Q: The target is 5-formyltetrahydrofolate cyclo-ligase from Roseburia.

Target sequence: MDQKQQLRKRMKEKRDRISPQERRQKSAKICERLLSAPEYARFQKILVYAAIRSEVELQLFCDQALRDRKQIFFPKVCGKEMEFYRIENPGQLKKGMFSVPEPDVKQYPLSSFAENGEAWILVPGVAFDEKGMRLGYGGGFYDRYLKQKENLHRTGIAFGEQIVKRIPTEIHDHPMDDVITEQQWYRPKRTTGGE

Starting minibinder: SRQDVKDLAREVISKLKNRTYPSNEDALDEGLEIRLQIYNYISVKEAERAAKRIYSAYQKYAKDKEKNRDELISALEDLLRLL

Folding the sequences together gives this model.
């Protein structure tokens, strides 16, 4: 088992130990911070995720964003890739394989996200460091999706327990522009040299 | 790595055989973890078919564990032959 896979196991177990009540409370606080962020005012198009098991739950954020007439897009796995589709209400999601909520493109004529448009993407992960490096679930879906998409402002979404000192690094891996937890925003400064 | 996905699949099979999962949701989550990784190691067509087989078998297993455990194990063993 390689170093990243060992870290994934440990961090998923750590996240799973957060009680459902505490997870709901922390998720609500993260949603409040997202709604108050300058990024929320700046972006009309927001790419989100449907939380699975012990991830940060974004429903309160999505509900308010829809009331504020933001365009909200959810991912659907299509082979090795993800495609994002606009959702105007929760009824347009269905349980996909492994009970993962996904856009119901068979029942509804959902609009896909235009990849050249400016947007804010909320990115899940197993762990993040304070520099915005992300440890994902090992499938590479977000890494592939984010490759060469400079039009997307990237915010990692995590509980405080998921922040580590350093993500094991070899060749990386698109860093987030920032990371939010229930306790704080990590907004690393951009550096162009050896600081 | 490919070996890590194989090890996870074998661990899932072992837990099913030994009846040591605390809940169906724990088994489902490990199935999802396998699905998300196999696209890196086998063709998209094979990965989609394997994921569909595993999930379909899981759904039956979740309804009646004693009747359907072996079908879920078989789906995972078939995936191991592809990896």
């Amino acid at each position: 088992m390689d170093q990243k896979q060992q870290l994934r196991k440990r961090m998923k177990e750590k996240r799973d130990r957060i009680s459902p009540q505490e997870r709901r409370q922390k998720s609500a606080k993260i949603c409040e911070r997202l709604l108050s962020a300058p990024e929320y005012a700046r972006f009309q198009k927001i790419l989100v995720y449907a939380a699975i098991r012990s991830e940060v739950e974004l429903q309160l954020f999505c509900d308010q964003a829809l009331r504020d007439r933001k365009q909200i897009f959810f991912p659907k796995v299509c082979g090795k890739e993800m495609e994002f589709y606009r959702i105007e209400n929760p009824g347009q999601l269905k349980k996909g394989m492994f009970s993962v909520p996904e856009p119901d493109v068979k029942q509804y004529p959902l609009s896909s996200f235009a990849e050249n448009g400016e947007a804010w993407i909320l990115v899940p992960g197993v762990a993040f460091d304070e520099k915005g490096m992300r440890l994902g679930y090992g499938g590479g879906f977000y890494d592939r999706y984010l490759k060469q998409k400079e039009n997307l402002h990237r915010t990692g979404i995590a509980f405080g327990e998921q922040i580590v000192k350093r993500i094991p690094t070899e060749i990386h891996d698109h860093p987030m522009d920032d990371v939010i937890t229930e306790q704080q925003w990590y907004r690393p400064k951009r550096t162009t040299g050896g600081e | 790595s490919r070996q890590d996905v194989k090890d996870l699949a074998r661990e899932v099979i072992s837990k099913l055989k030994n009846r040591t999962y605390p809940s169906n949701e724990d088994a489902l989550d490990e199935g999802l973890e396998i699905r998300l990784q196999i696209y890196n190691y086998i063709s998209v067509k094979e990965a989609e078919r394997a994921a569909k087989r595993i999930y379909s078998a899981y759904q039956k297993y979740a309804k009646d564990k004693e009747k359907n455990r072996d079908e879920l194990i078989s789906a995972l063993e078939d995936l191991l032959r592809l990896l």

All structures and binding effects here are model predictions, so experiments might show something different.

What would you expect the binder mutations D26A and I54Y to do to binding strength, if anything?

A: Probably nothing. In helix 2, alanine gives up D26's salt bridge to target R53, but binder E33 pairs with that arginine instead, which may compensate. In helix 3, tyrosine rests against target F98 as isoleucine does. The starting design remains the incumbent.

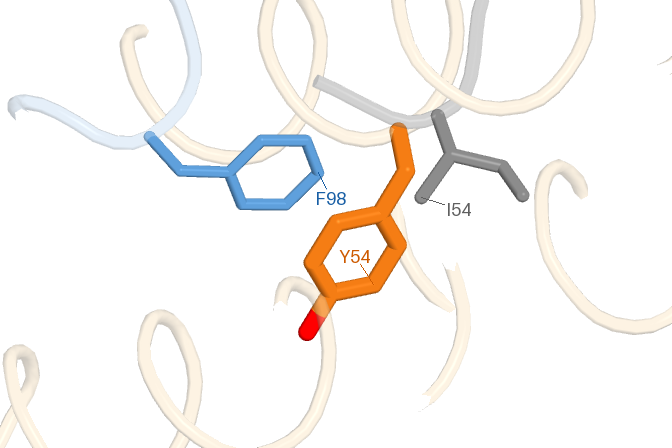
I54Y beside target F98, with the old side chain gray, the new one orange and target residues blue. In every panel, a dashed line is a polar contact in that particular model; only those that persist from model to model count as bonds in the text.

Q: If L28F and L36V were the only differences from the incumbent, would binding stay the same?

A: No, it is predicted to decrease. Both sit in helix 2. F28 keeps leucine's contact with target F98, while V36 still meets target F141 and adds G139. Binder Y58 also reaches F98, but Y55 loses its hydrogen bond to the backbone of target S99, a possible cost. Neither mutation is kept.

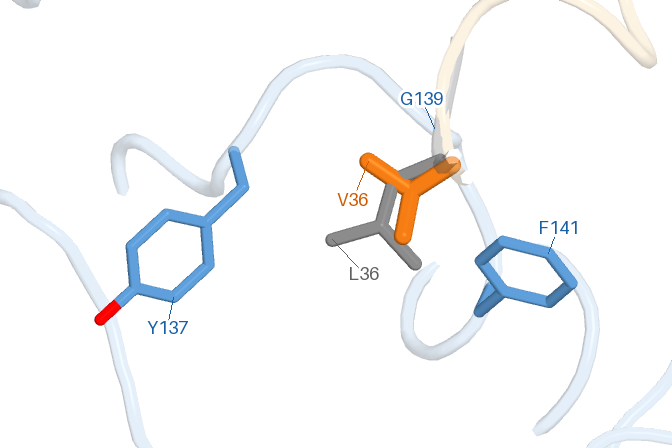
L36V with target Y137, G139 and F141.

Q: True or false: Y39I with Y55M would boost affinity.

A: False; predicted affinity drops sharply, and the binder cannot be placed reliably. In the incumbent, Y39 lies against target G79, K80 and F141, while Y55 covers target M97 and F98 and hydrogen bonds to S99. Losing both broad rings may leave too little to anchor the binder. The pair is discarded.

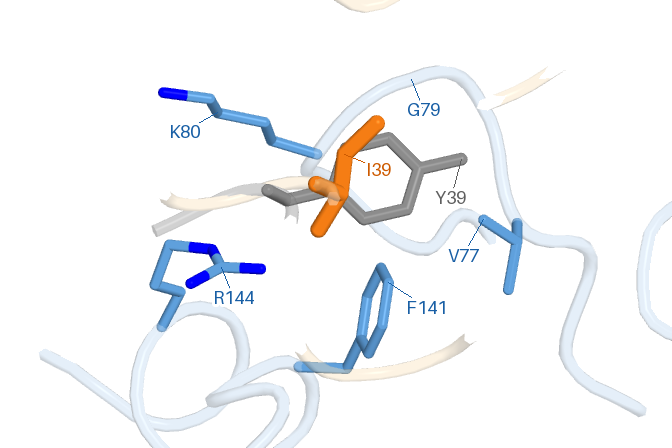
Y39I with target V77, G79, K80, F141 and R144.

Q: Is the E33D, E48V mutant expected to keep, gain or lose binding?

A: It is likely to lose a great deal, again with no trustworthy placement. Binder E33 hydrogen bonds to target Q5 and forms a salt bridge with K12, whereas E48, in helix 3, only grazes target G79 and M97. Aspartate may be too short to reach, or valine may suit the helix poorly. The incumbent stands.

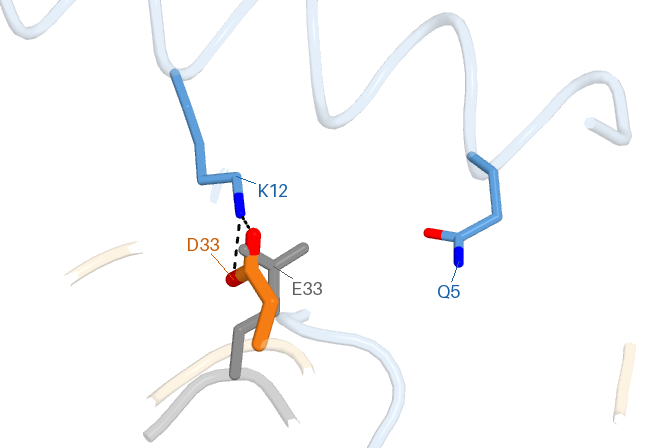
E33D with target Q5 and K12.

Q: For L32F with N40D, which way does binding move, if at all?

A: Downward, in the prediction. F32 adds target I52 to leucine's contacts with F98 and V100. D40, despite its complementary charge, hardly reaches target R144, to which asparagine hydrogen bonds. Binder E33 gains a salt bridge to target R53, but E11 loses one to target K9, and Y55 loses its hydrogen bonds to target S99. The extra bulk may disturb the fit, and the mutant is set aside.

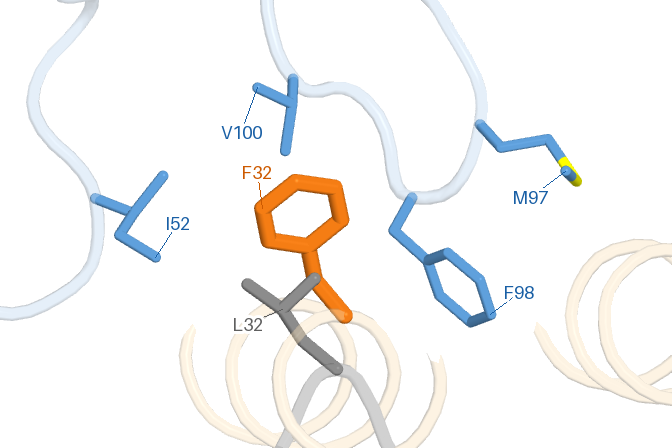
L32F with target I52, M97, F98 and V100.

Q: What should L36V and Y55F do to binding strength?

A: Probably weaken it. V36 again touches target G139 and F141. F55 still covers target M97 and F98, but without a hydroxyl it cannot hydrogen bond to S99. That loss is a plausible cause, although L36V now appears in two weaker mutants and may contribute. Neither is adopted.

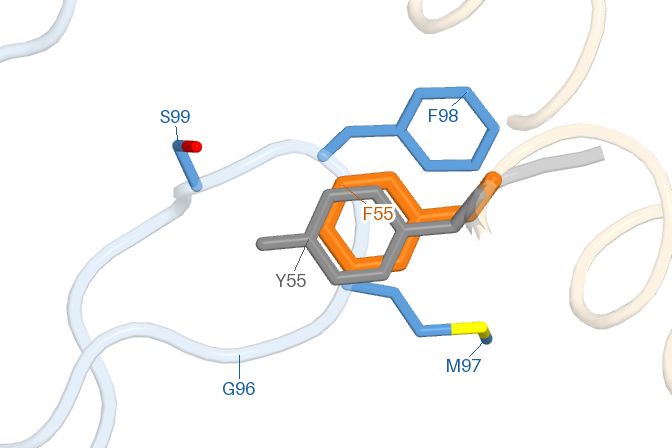
Y55F with target G96, M97, F98 and S99.

Q: With only Y39L and A51L changed, would binding hold steady?

A: No, it is predicted to fall steeply. L39 retains target K80 but lets go of G79 and F141. In helix 3, L51 extends alanine's contact with target M97 to F98. Binder L36 gains target Y137, while E11 loses its salt bridge to target K9. Together with Y39I, this suggests that aliphatic side chains replace the ring poorly, though neither is tested alone. The incumbent stays.

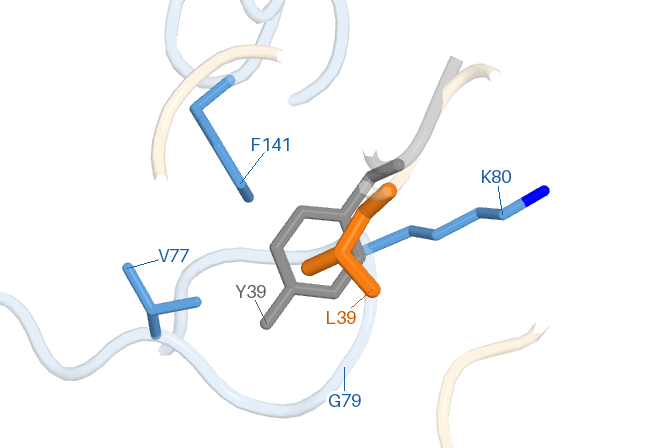
Y39L with target V77, G79, K80 and F141.

Q: True or false: R35Y with Y55W would raise affinity.

A: True, predicted affinity goes up, and this mutant becomes the incumbent. In helix 2, Y35 keeps arginine's contacts with target M97 and F98 but drops V77. W55 lies across target M97, F98 and S99 without tyrosine's hydrogen bonds, and binder A51 leaves M97. Broad aromatic faces may bury this hydrophobic loop well enough to outweigh those losses, though the credit cannot be divided.

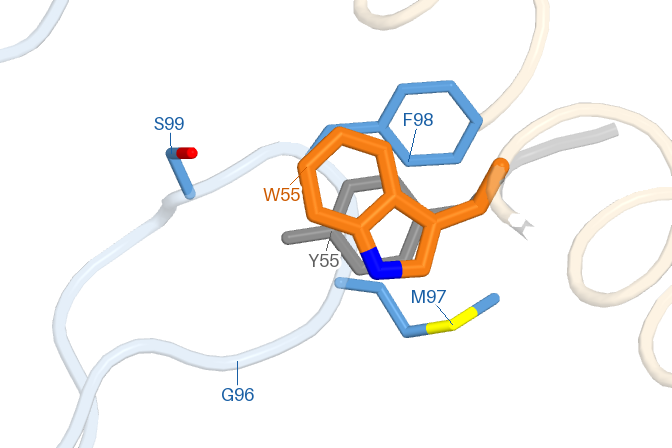
Y55W with target G96, M97, F98 and S99.

Q: Should the L32I, Y35V mutant keep, gain or lose binding?

A: It is likely to lose heavily, and the binder shifts position. I32 keeps target F98 but trades I52 and V100 for R53 and Y137, while V35 loses target M97. Binder L28 leaves target F98, Y39 leaves target K80, and D26 ends up near the like-charged target E13. New polar contacts from binder E25 and D29 apparently cannot compensate. These beta-branched residues may fit the hydrophobic patch poorly, and both are dropped.

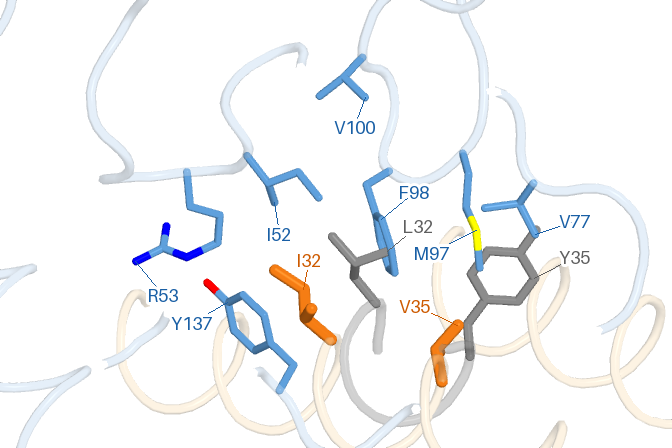
L32I and Y35V with target I52, R53, V77, M97, F98, V100 and Y137.

Q: In which direction do Q37R and I54V move binding, if either?

A: Neither, according to the prediction. R37, in helix 2, keeps glutamine's contact with target G138 and adds a hydrogen bond to Q5, but approaches the positive R8, so attraction and repulsion may cancel. V54 still touches target F98. Binder D29 gains a salt bridge to target K12, and L32 loses target I52. The incumbent is unchanged.

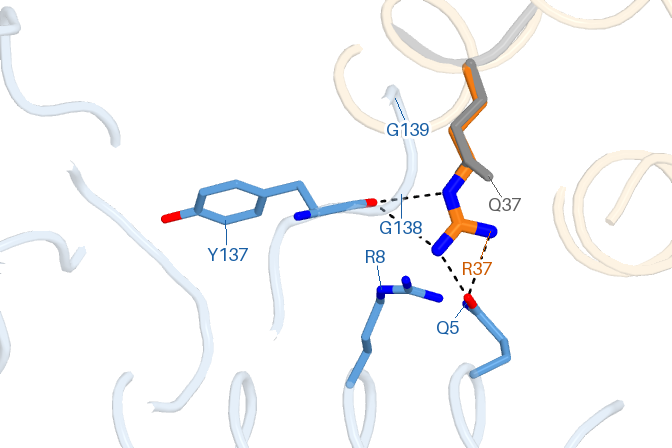
Q37R with target Q5, R8, Y137, G138 and G139.

Q: What effect would you expect from Y35H and L36F?

A: Probably weaker binding. H35 holds target F98 but loses M97, perhaps because its ring is smaller and more polar than tyrosine's. F36 meets target F141 just as leucine does, gaining no partner for its added size. Neither goes forward.

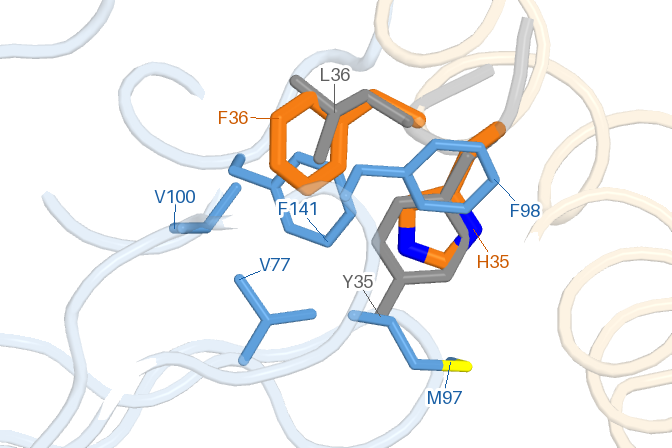
L36F and Y35H with target V77, M97, F98, V100 and F141.

Q: If G31A and E33Q were the only changes, would binding remain the same?

A: No, it is predicted to increase, making this the new incumbent. Glycine scarcely touches target F98, whereas alanine's methyl group presses against it and may also steady helix 2. Q33 gives up the salt bridge to target K12, and binder L32 loses target I52. Meanwhile, target R53 gains a backbone hydrogen bond with binder E25 and a salt bridge with binder D26. Either mutation could be responsible.

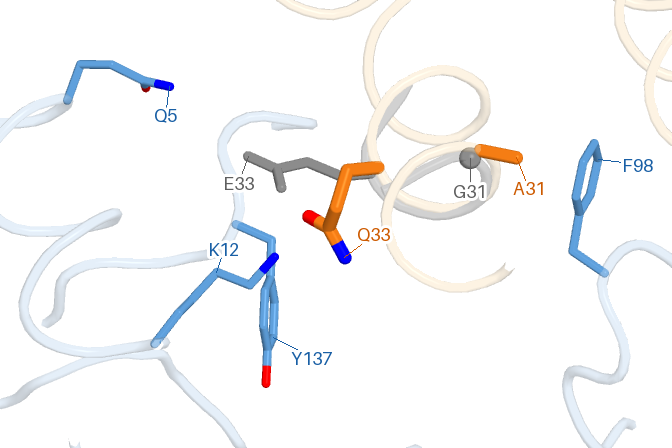
E33Q and G31A with target Q5, K12, F98 and Y137.

Q: True or false: L28A with E48A would improve affinity.

A: False; computed affinity falls a long way. Neither alanine keeps a stable contact with the target. L28 normally helps enclose target F98, while E48 only brushes target G79, so the missing leucine is the more obvious explanation. However, both mutants altering E48 fare badly, so it may matter too. The incumbent holds.

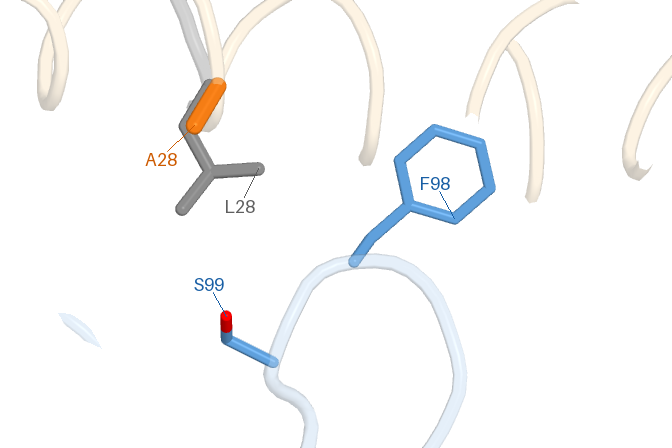
L28A with target F98 and S99.

Q: Is the Q37R, Q59K mutant expected to keep, gain or lose binding?

A: It is likely to keep it. R37 stays on target G138 and hydrogen bonds to Q5 and the backbone of Y137, but again sits near the like-charged R8. Position 59, in helix 3, makes no lasting target contact with either side chain. The added bonds bring no evident benefit, so neither mutation is retained.

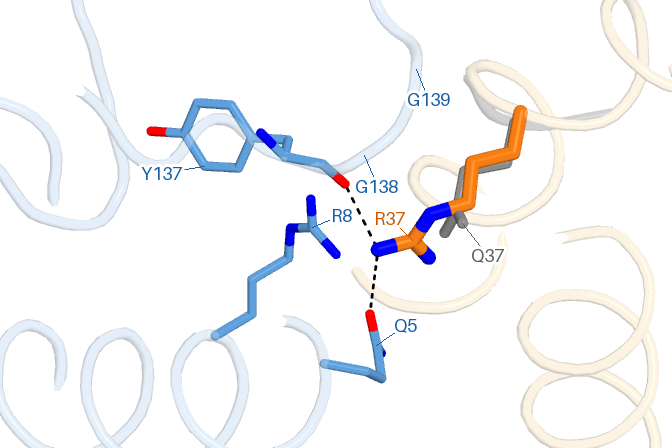
Q37R with target Q5, R8, Y137, G138 and G139.

Q: For L28I with K52F, what is the direction of any change?

A: Steeply downward, in the model. I28 still touches target F98, but F52, in helix 3, largely loses lysine's contact with target M97. Farther off, binder N40 loses its hydrogen bonds to target R144 and the G139 backbone. Small local changes may therefore unsettle the wider interface. The mutant is passed over.

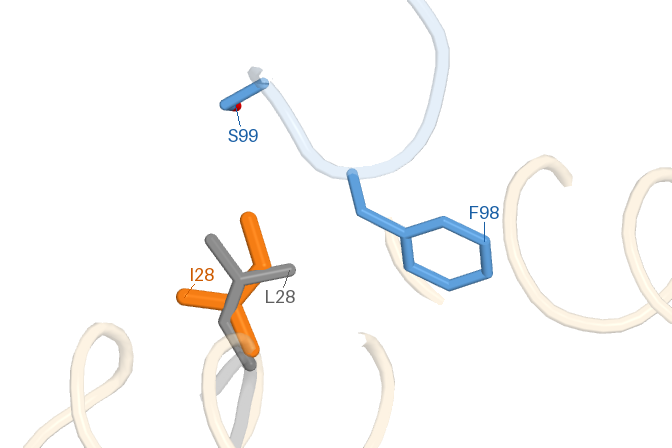
L28I with target F98 and S99.

Q: What would A31D and W55E do to binding strength?

A: Probably weaken it severely, and no dependable binding position emerges. Binder A31 and W55 both touch target F98, with W55 also covering M97 and S99. Burying acidic groups against this largely nonpolar surface would cost them their contact with water, a likely reason for the decline. The incumbent remains.

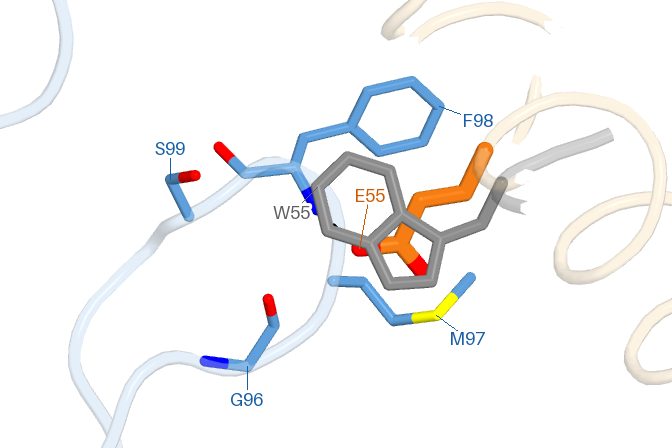
W55E with target G96, M97, F98 and S99.

Q: With V44F and W55F as the only differences, would binding be unchanged?

A: No, a large decrease is predicted. In helix 3, F44 settles against target G79, which valine only skims. F55 keeps target M97 and F98 but loses S99, as it does in the Y55F mutant. Tryptophan's greater reach may matter, though a cost from F44 cannot be excluded. Both are left behind.

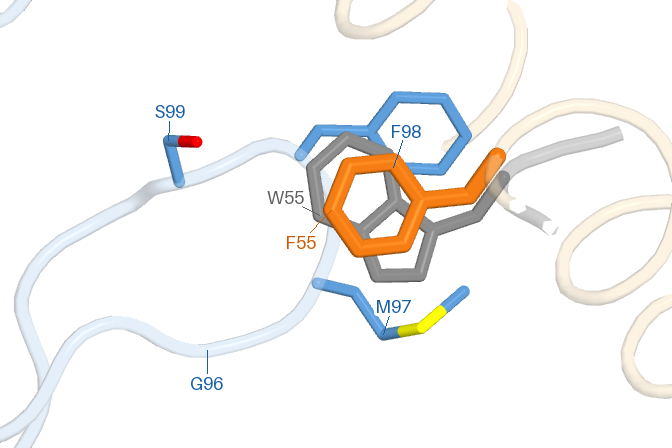
W55F with target G96, M97, F98 and S99.

Q: Which design is best overall?

A: The one carrying G31A, E33Q, R35Y and Y55W. It is predicted to bind far better than the start, with a confidently modelled interface.

Final sequence: SRQDVKDLAREVISKLKNRTYPSNEDALDEALQIYLQIYNYISVKEAERAAKRIWSAYQKYAKDKEKNRDELISALEDLLRLL

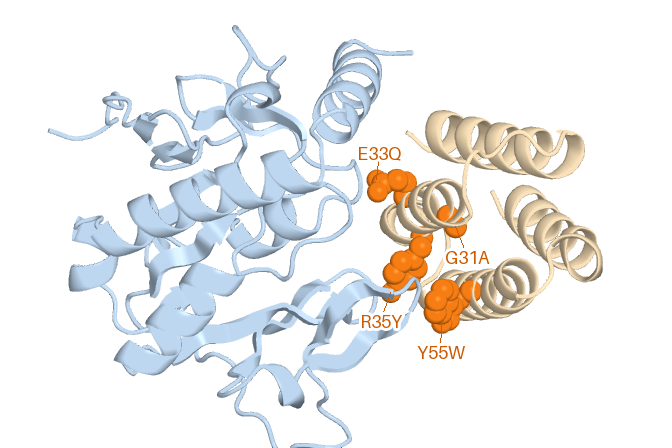
The final complex, with the target pale blue, the binder pale orange and side chains that differ from the start as orange spheres.

Q: What does this target want from a binder?

A: The predictions favor a close hydrophobic fit around the target loop from M97 to V100. Binder L28, A31, L32, Y35, I54 and W55 surround target F98, with W55 also reaching M97 and S99, and K52 resting on M97. The favored combination has large aromatics at 35 and 55, leucines at 28 and 32, and alanine at 31. Position 54 appears tolerant.

Beyond that patch, they favor binder L36 against target F141, Y39 against target G79 and K80, and N40 hydrogen bonding to target G139 and R144. Acidic binder residues at 26 and 29 complement target R53 and K12, while position 33 can be neutral.

The predictions argue against acids beside target F98, smaller replacements for the binder's aromatics at 35, 39 and 55, and assuming that extra bulk or hydrogen bonds will help. Because every mutant pairs two mutations, these individual preferences remain inferences.